Biochemist: How does a nanobody grip a patch of loops and strand where acidic and basic side chains mingle and little is greasy? That is the problem on this bacterial secondary thiamine-phosphate synthase enzyme.

The target sequence is: MNQETCEIVTTARCQIIDIMPQILRFLAGCAPTHSGILLVNSPHTTAGLTINEKTDPHVREDILDHLSRLVPYDTNFKHLEGNSDAHIKTLLTGVSVQLPVVAGKPLLGTWQTVFFCDFDGPRKRELILTFLHK

The starting nanobody is: EVQLVESGGGVVQPGGSLRLSCAASGSIPDDYVMAWYRQAPGKQRELVALIFSDGDTKSADSVKGRFTISRVNAKDTVYLQMNSLRPEDTALYYCYMKVFIGRRTFDYWGQGTLVTVSS

In silico complex, binder last:
């Protein structure tokens, strides 16, 4: 089992970052020709992970815009920290993804990538990558 | 509670320099991030530069190599040194602070200081 913790620095309160470069670098180092399962984890309660479209940047803009309307920033939440919108958005995206890896490559559809979604930035965030060999 | 007061804005010619200052007062914990954001007329507020409590910094690509964020050690004052100013740098510059207290986060904004780059 190979595992790495990566740092992701975010620059806005809500930000979606394509983390395929981090994934490919990790797999090239530990599994260049191997098959197995890649596990990607966010150890955060206010930043999540998802798989969605990579090619049209308007998709990410639309996601952020509509999440902000669905769960507005609101100081009337009961959570004492005042960031319940970020916790709810993280619940909606989830905090992990799992991908088959075939001959060193993650098995993704043509339009897919893995996104790290920060909902309470700017912040230094952690991303945990784990490769389980076949 | 934290209060942020910006100073140092003004009018400057293209190619000139300015130094913005942001003083933070109140109860400031050890874990925080301070930043400068800017907003030009008709545009959304955008990041200029960040500094974390450990001293690490990040700058927007549009100002990289021209603007430097720094902090006076043991004081909660952050500077933005702005060199080689261009007309597109004209904006209202806001100081920002996010503090972390246990699992709590709090965001604070200053009122802004105006920077105008024109001949």
């Amino acid at each position: 089992m190979n595992q790495e913790t990566c740092e992701i620095v975010t620059t806005a309160r809500c930000q979606i970052i394509d983390i395929m470069p981090q994934i490919l670098r990790f797999l090239a180092g530990c599994a260049p020709t191997h098959s197995g399962i890649l596990l990607v984890n966010s150890p955060h309660t206010t930043a999540g992970l998802t798989i969605n479209e990579k090619t049209d940047p308007h998709v990410r803009e639309d996601i952020l815009d509509h999440l902000s309307r669905l769960v507005p920033y609101d100081t009337n939440f009961k959570h004492l920290e005042g960031n319940s919108d970020a916790h709810i958005k993280t619940l909606l995206t989830g905090v992990s993804v799992q991908l088959p890896v075939v001959a060193g490559k993650p098995l993704l559809g043509t339009w897919q990538t893995v996104f790290f979604c920060d909902f309470d930035g700017p912040r230094k965030r952690e991303l945990i990558l784990t490769f389980l060999h076949k | 509670e934290v209060q942020l007061v910006e100073s140092g804005g003004g009018v400057v010619q293209p190619g000139g320099s300015l130094r913005l200052s942001c003083a933070a007062s109140g109860s400031i914990p050890d874990d925080y991030v301070m930043a400068w954001y800017r907003q030009a007329p008709g545009k959304q507020r955008e990041l200029v530069a960040l500094i974390f409590s450990d001293g690490d910094t990040k700058s927007a690509d549009s100002v990289k190599g021209r603007f430097t964020i720094s902090r006076v050690n043991a004081k909660d004052t952050v500077y933005l040194q702005m060199n080689s100013l261009r007309p597109e740098d004209t904006a209202l510059y806001y100081c920002y602070m996010k503090v972390f207290i246990g699992r709590r986060t709090f965001d604070y904004w200053g009122q802004g200081t105006l920077v105008t780059v024109s001949s």

Structural biologist: All structures and outcomes here are computed predictions, untested by experiment. Numbering runs sequentially along each chain, not by an antibody scheme, and every mutation is in the binder.

Biochemist: What does p.Lys98Asn do in the first round?

Structural biologist: Lys98, in CDR3, forms a salt bridge with target Asp120, rests on Gly121 and lies near the like-charged Arg13. The variant is expected to be a much weaker binder than the starting design, our incumbent. It has no reliable placement, probably because a short, neutral amide cannot replace the bridge.

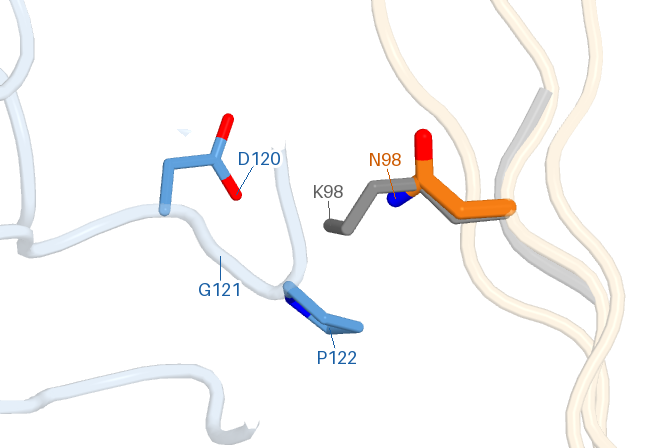
Here p.Lys98Asn is overlaid on the earlier pose, with the old side chain gray, the new one orange, and target Asp120, Gly121 and Pro122 blue. Here and below, any dashes link polar atoms that lie close in one sampled model; the text follows the consensus of the predictions, so the two can differ.

Biochemist: And p.Thr105Ser?

Structural biologist: Thr105, in CDR3, hydrogen-bonds to target Asp120. The mutation is predicted to be beneficial and joins the incumbent. Serine keeps that bond, so the contacts don't explain the gain; losing the methyl may let the hydroxyl settle more easily.

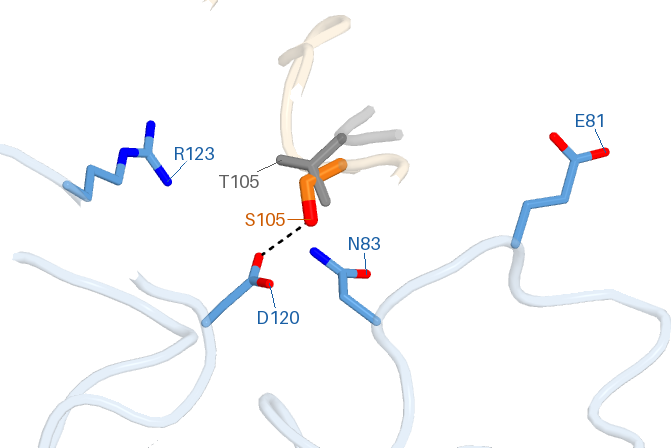
The p.Thr105Ser site is shown with target Glu81, Asn83, Asp120 and Arg123.

Biochemist: What about p.Leu50Gly in CDR2?

Structural biologist: Leu50 lies against target Thr11 and Pro122. Glycine is predicted to be strongly deleterious. No convincing complex emerges, plausibly because a nonpolar contact disappears with the side chain.

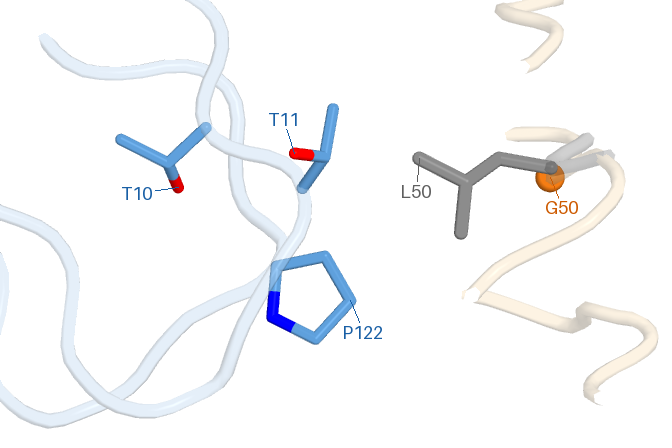
Target Thr10, Thr11 and Pro122 appear beside p.Leu50Gly.

Biochemist: How does p.Phe106Tyr fare?

Structural biologist: In the incumbent, this CDR3 ring leans on target Glu81. The change is predicted to be neutral and is not kept. Tyrosine only grazes target Leu80, suggesting that the original contact contributes little.

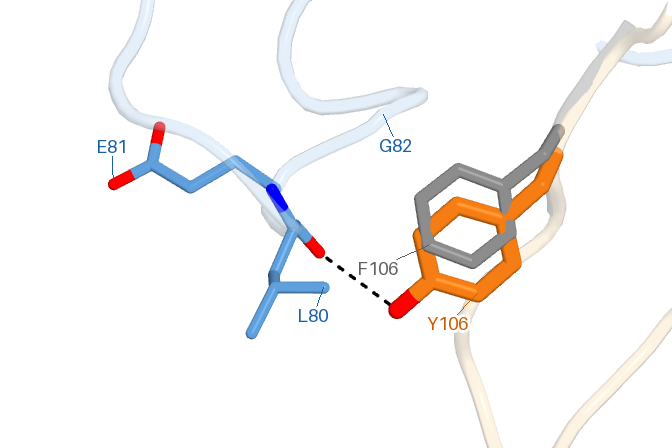
This view shows p.Phe106Tyr with target Leu80, Glu81 and Gly82.

Biochemist: And p.Phe106His, replacing the same ring beside target Glu81?

Structural biologist: Predicted binding is about the same, and phenylalanine stays. Histidine just brushes Glu81, so the position seems to accept several kinds of ring.

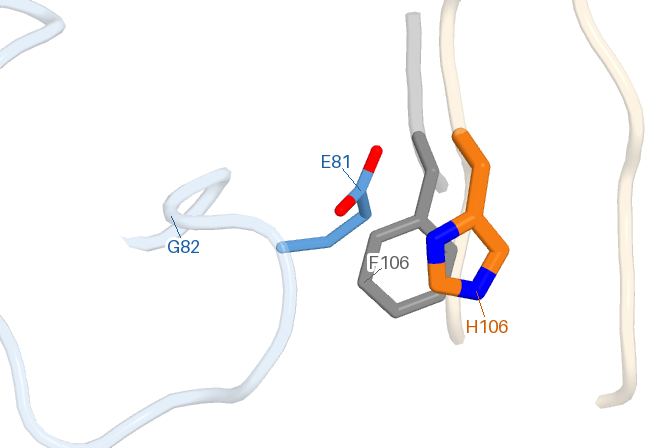
Target Glu81 and Gly82 accompany p.Phe106His.

Biochemist: What happens when p.Asp56Tyr comes with p.Lys98Val?

Structural biologist: Asp56, in CDR2, forms a salt bridge with target Lys124, as Lys98 does with target Asp120. This variant is expected to be a far weaker binder and cannot be placed reliably. Both bridging charges are gone, though the damage cannot be apportioned between them.

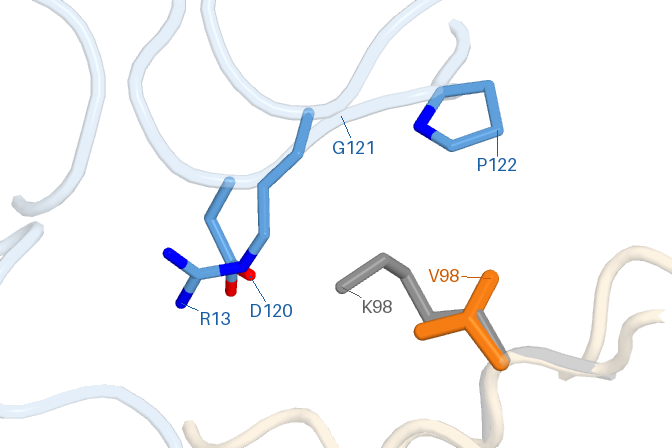
On the earlier pose, p.Lys98Val is drawn with target Arg13, Asp120, Gly121 and Pro122.

Biochemist: What of p.Asp107Val?

Structural biologist: Asp107, in CDR3, skims target Arg13 and Tyr73. Valine is predicted to be neutral and is set aside. It makes no lasting contact itself. Elsewhere, binder Lys58 reaches target Val9, Lys98 hydrogen-bonds to the target's Gly121 backbone, and Arg103 pairs with target Glu81, so extra contacts need not mean a better design.

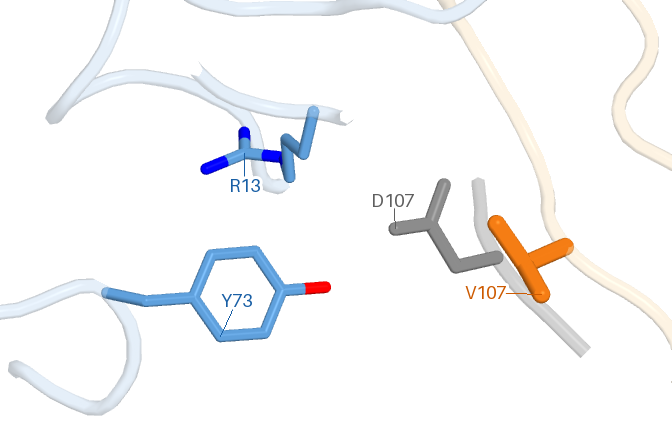
Here p.Asp107Val appears with target Arg13 and Tyr73.

Biochemist: And p.Leu50Asp?

Structural biologist: This replaces the leucine touching target Thr11 and Pro122, and is predicted to be severely deleterious. The binding mode becomes uncertain. A carboxylate probably pays dearly for shedding water where a hydrocarbon sits comfortably.

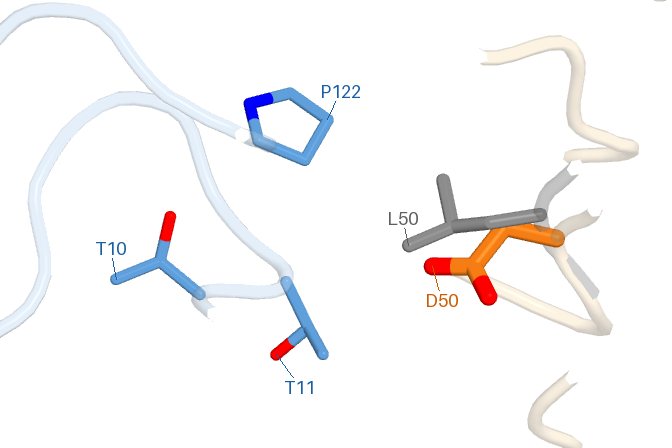
The p.Leu50Asp site is drawn beside target Thr10, Thr11 and Pro122.

Biochemist: How about p.Asp56Gly together with p.Ser105Thr?

Structural biologist: Asp56 pairs with target Lys124, and Ser105 hydrogen-bonds to target Asp120. A much weaker binder is expected, with no dependable pose. The starting design has Thr105 and does dock, which points toward the loss of Asp56 as the larger problem.

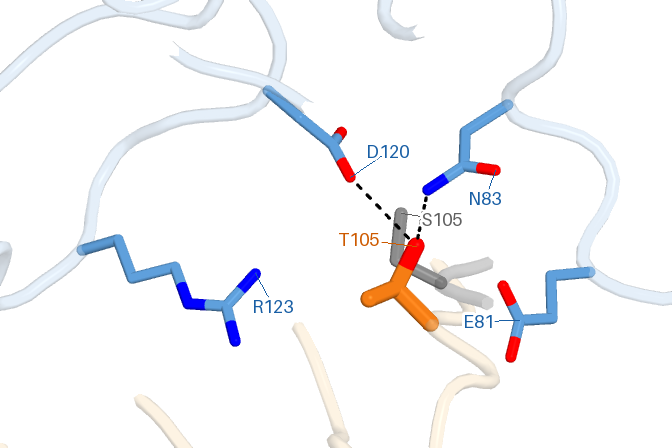
Target Glu81, Asn83, Asp120 and Arg123 are shown around p.Ser105Thr.

Biochemist: And p.Lys98Arg with p.Phe106Trp?

Structural biologist: Lys98 meets target Asp120 and Gly121 near Arg13, while Phe106 rests on target Glu81. Together the mutations are predicted to be highly deleterious, leaving no trustworthy placement. Charge and aromaticity survive, so bulk or shape may be at fault, but neither change is isolated.

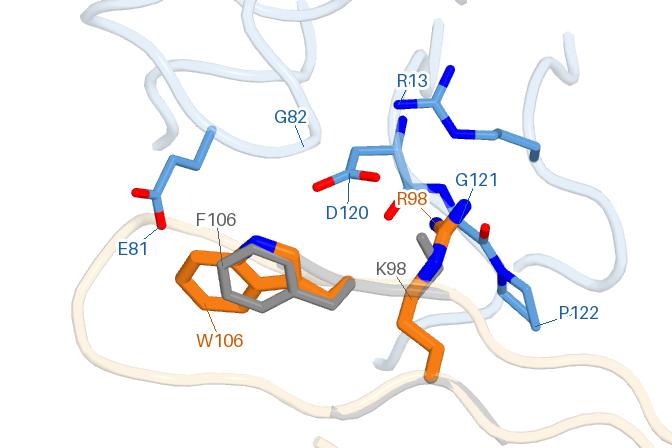
The earlier pose carries p.Lys98Arg and p.Phe106Trp near target Arg13, Glu81, Asp120 and Gly121.

Biochemist: What about p.Asp31Glu with p.Arg103Ser?

Structural biologist: Asp31, in CDR1, has no stable partner, and Arg103, in CDR3, makes a backbone hydrogen bond with target Asn83. The variant is expected to be a stronger binder and becomes the incumbent. Glu31 forms a salt bridge with target Arg123, while Ser103 has backbone hydrogen bonds with target Asn83 and His87. Glutamate's longer reach and serine's smaller size could both help.

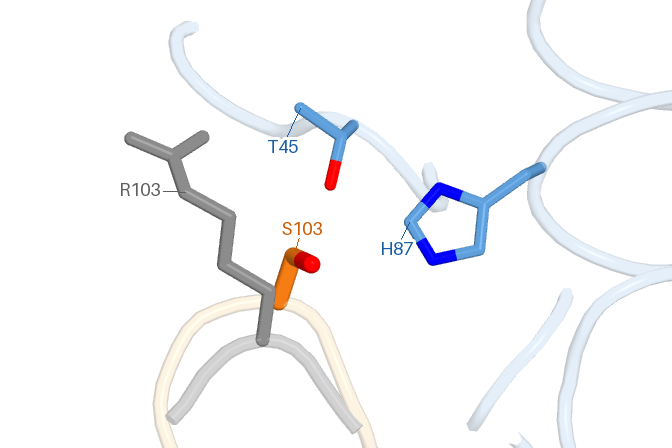
This close-up shows p.Arg103Ser with target Thr45 and His87.

Biochemist: What does p.Glu31Asn do?

Structural biologist: It replaces that partner of target Arg123 and is predicted to be strongly deleterious. Asparagine finds no steady contact; binder Asp54 also loses its packing against target Lys124, and Lys58 against target Thr11. Since aspartate makes no bridge either, this contact seems to need both charge and length.

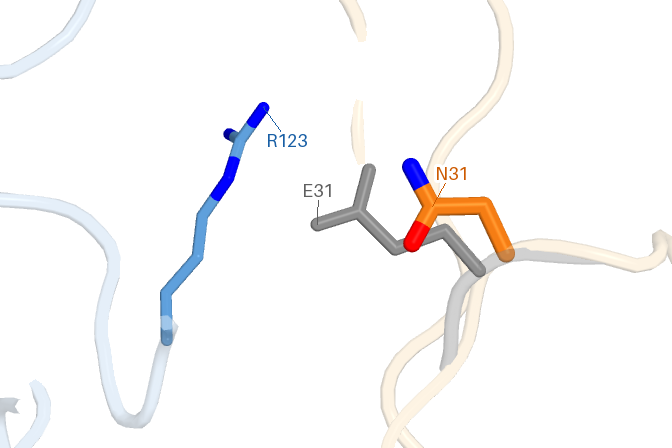
Target Arg123 is drawn with p.Glu31Asn.

Biochemist: And p.Val99Gln?

Structural biologist: Val99, in CDR3, has no persistent contact with the target. The mutation is predicted to be neutral and is not retained. Binder Arg104 gains a contact with target His79, but glutamine itself engages nothing, which probably explains the indifference.

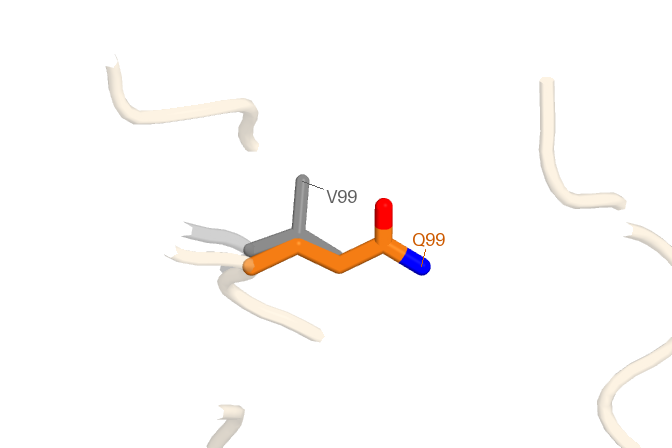
The p.Val99Gln site has no target residue close enough to draw.

Biochemist: How does p.Leu50Tyr compare?

Structural biologist: Leucine still touches target Thr11 and Pro122, and with tyrosine a weaker binder is expected. The ring keeps Thr11 but loses Pro122, and binder Asp54 and Lys58 lose their packing. Taken with glycine and aspartate, this suggests a spot suited to a medium-sized nonpolar side chain.

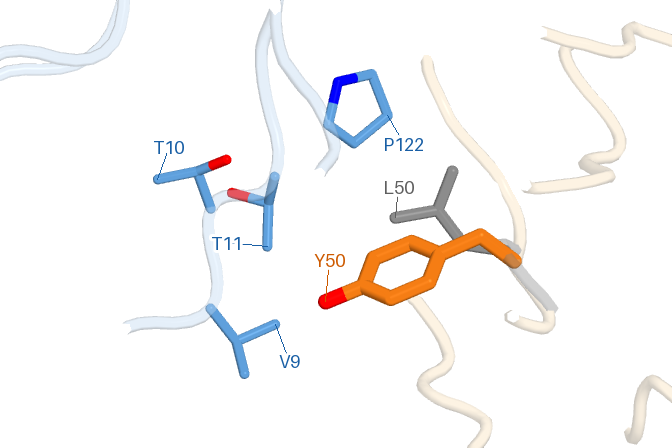
Here p.Leu50Tyr is seen with target Val9, Thr10, Thr11 and Pro122.

Biochemist: What about p.Phe52Tyr?

Structural biologist: Phe52, in CDR2, nestles against target Val9, Arg123 and Lys124. Adding the hydroxyl is predicted to be severely deleterious. No credible pose results; perhaps the snug site offers the hydroxyl neither room nor a partner.

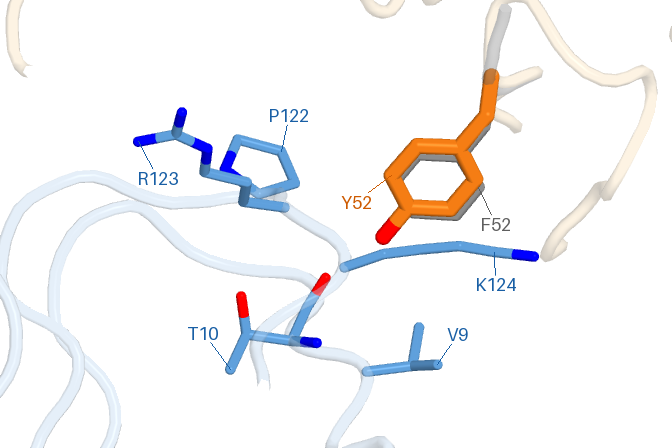
Overlaid on the earlier pose, p.Phe52Tyr appears with target Val9, Thr10, Pro122, Arg123 and Lys124.

Biochemist: And p.Asp54Gly?

Structural biologist: Asp54, in CDR2, lies against target Lys124 in a salt bridge. The variant is expected to be a weaker binder. Glycine holds no contact, and binder Asp56 stops packing against that lysine too, so the two aspartates may work together.

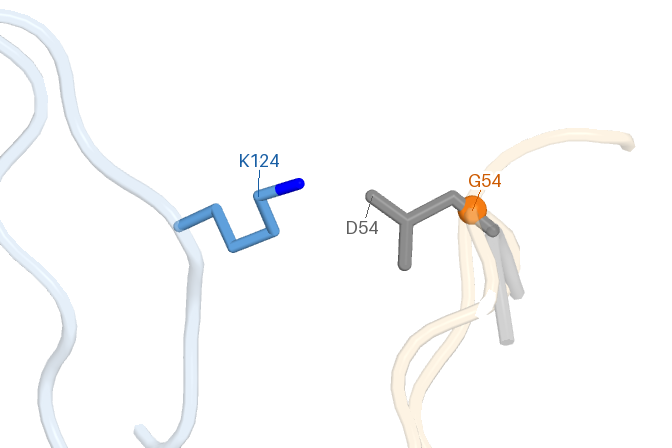
Target Lys124 is shown beside p.Asp54Gly.

Biochemist: What comes of p.Ser105Ile?

Structural biologist: Ser105 now hydrogen-bonds to target Asn83 and Asp120. Isoleucine is predicted to be highly deleterious, and the complex is left unresolved. It removes the hydroxyl and adds branched bulk, in a place where even threonine seems less welcome than serine.

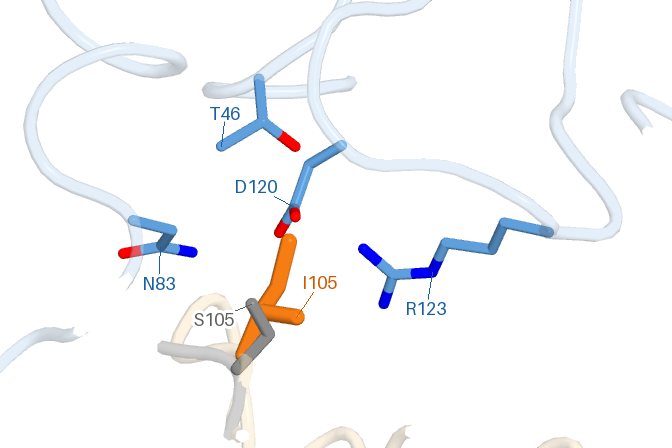
On the earlier pose, p.Ser105Ile sits among target Thr46, Asn83, Asp120 and Arg123.

Biochemist: And p.Lys58Glu?

Structural biologist: Lys58, in CDR2, rests against target Thr11. The charge reversal is predicted to be beneficial and enters the incumbent. Glutamate touches the same threonine, so the contacts offer no explanation, although a negative charge may suit a surface carrying several basic residues.

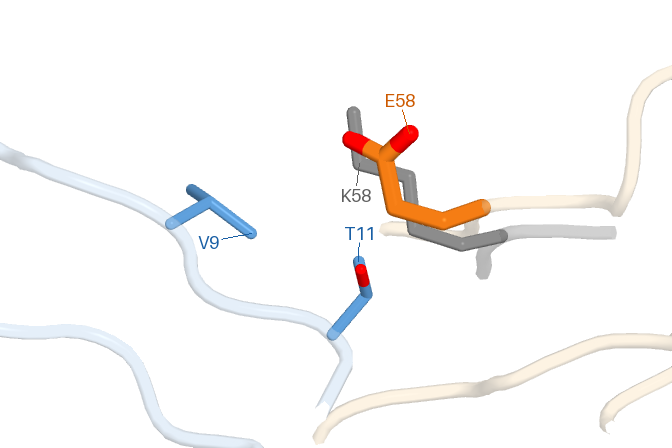
This view shows p.Lys58Glu with target Val9 and Thr11.

Biochemist: Which design comes out best overall?

Structural biologist: The one carrying p.Asp31Glu, p.Lys58Glu, p.Arg103Ser and p.Thr105Ser. It is expected to be a much stronger binder than the start, though its interface is modelled with only moderate confidence.

Its sequence is: EVQLVESGGGVVQPGGSLRLSCAASGSIPDEYVMAWYRQAPGKQRELVALIFSDGDTESADSVKGRFTISRVNAKDTVYLQMNSLRPEDTALYYCYMKVFIGSRSFDYWGQGTLVTVSS

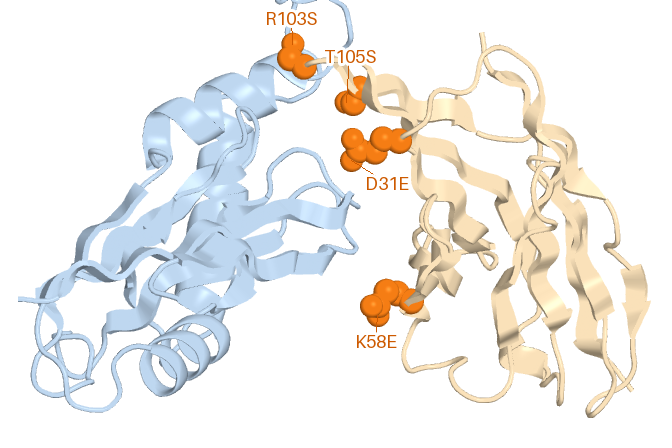
The final complex shows the target in pale blue and the binder in pale orange, with side chains that differ from the start as orange spheres.

Biochemist: So what does this target want from a binder?

Structural biologist: The predictions favor a closely fitted nonpolar patch surrounded by matched charges. The patch is binder Leu50 on target Thr11 and Pro122, with binder Phe52 against target Val9, Arg123 and Lys124. The target's basic residues take acidic partners: Glu31 for Arg123, and Asp54 and Asp56 for Lys124. Glutamate is also preferred to lysine at binder position 58.

In CDR3, they favor Lys98 and the small hydroxyl side chain of Ser105 facing target Asp120. Binder Ser103 adds backbone hydrogen bonds, though its separate benefit is unknown. Binder positions 99, 106 and 107 tolerate the single changes tried, without gain. The predictions argue against removing the bridging charges, putting a tiny, charged or bulky residue at 50, adding a hydroxyl at 52, or crowding 105.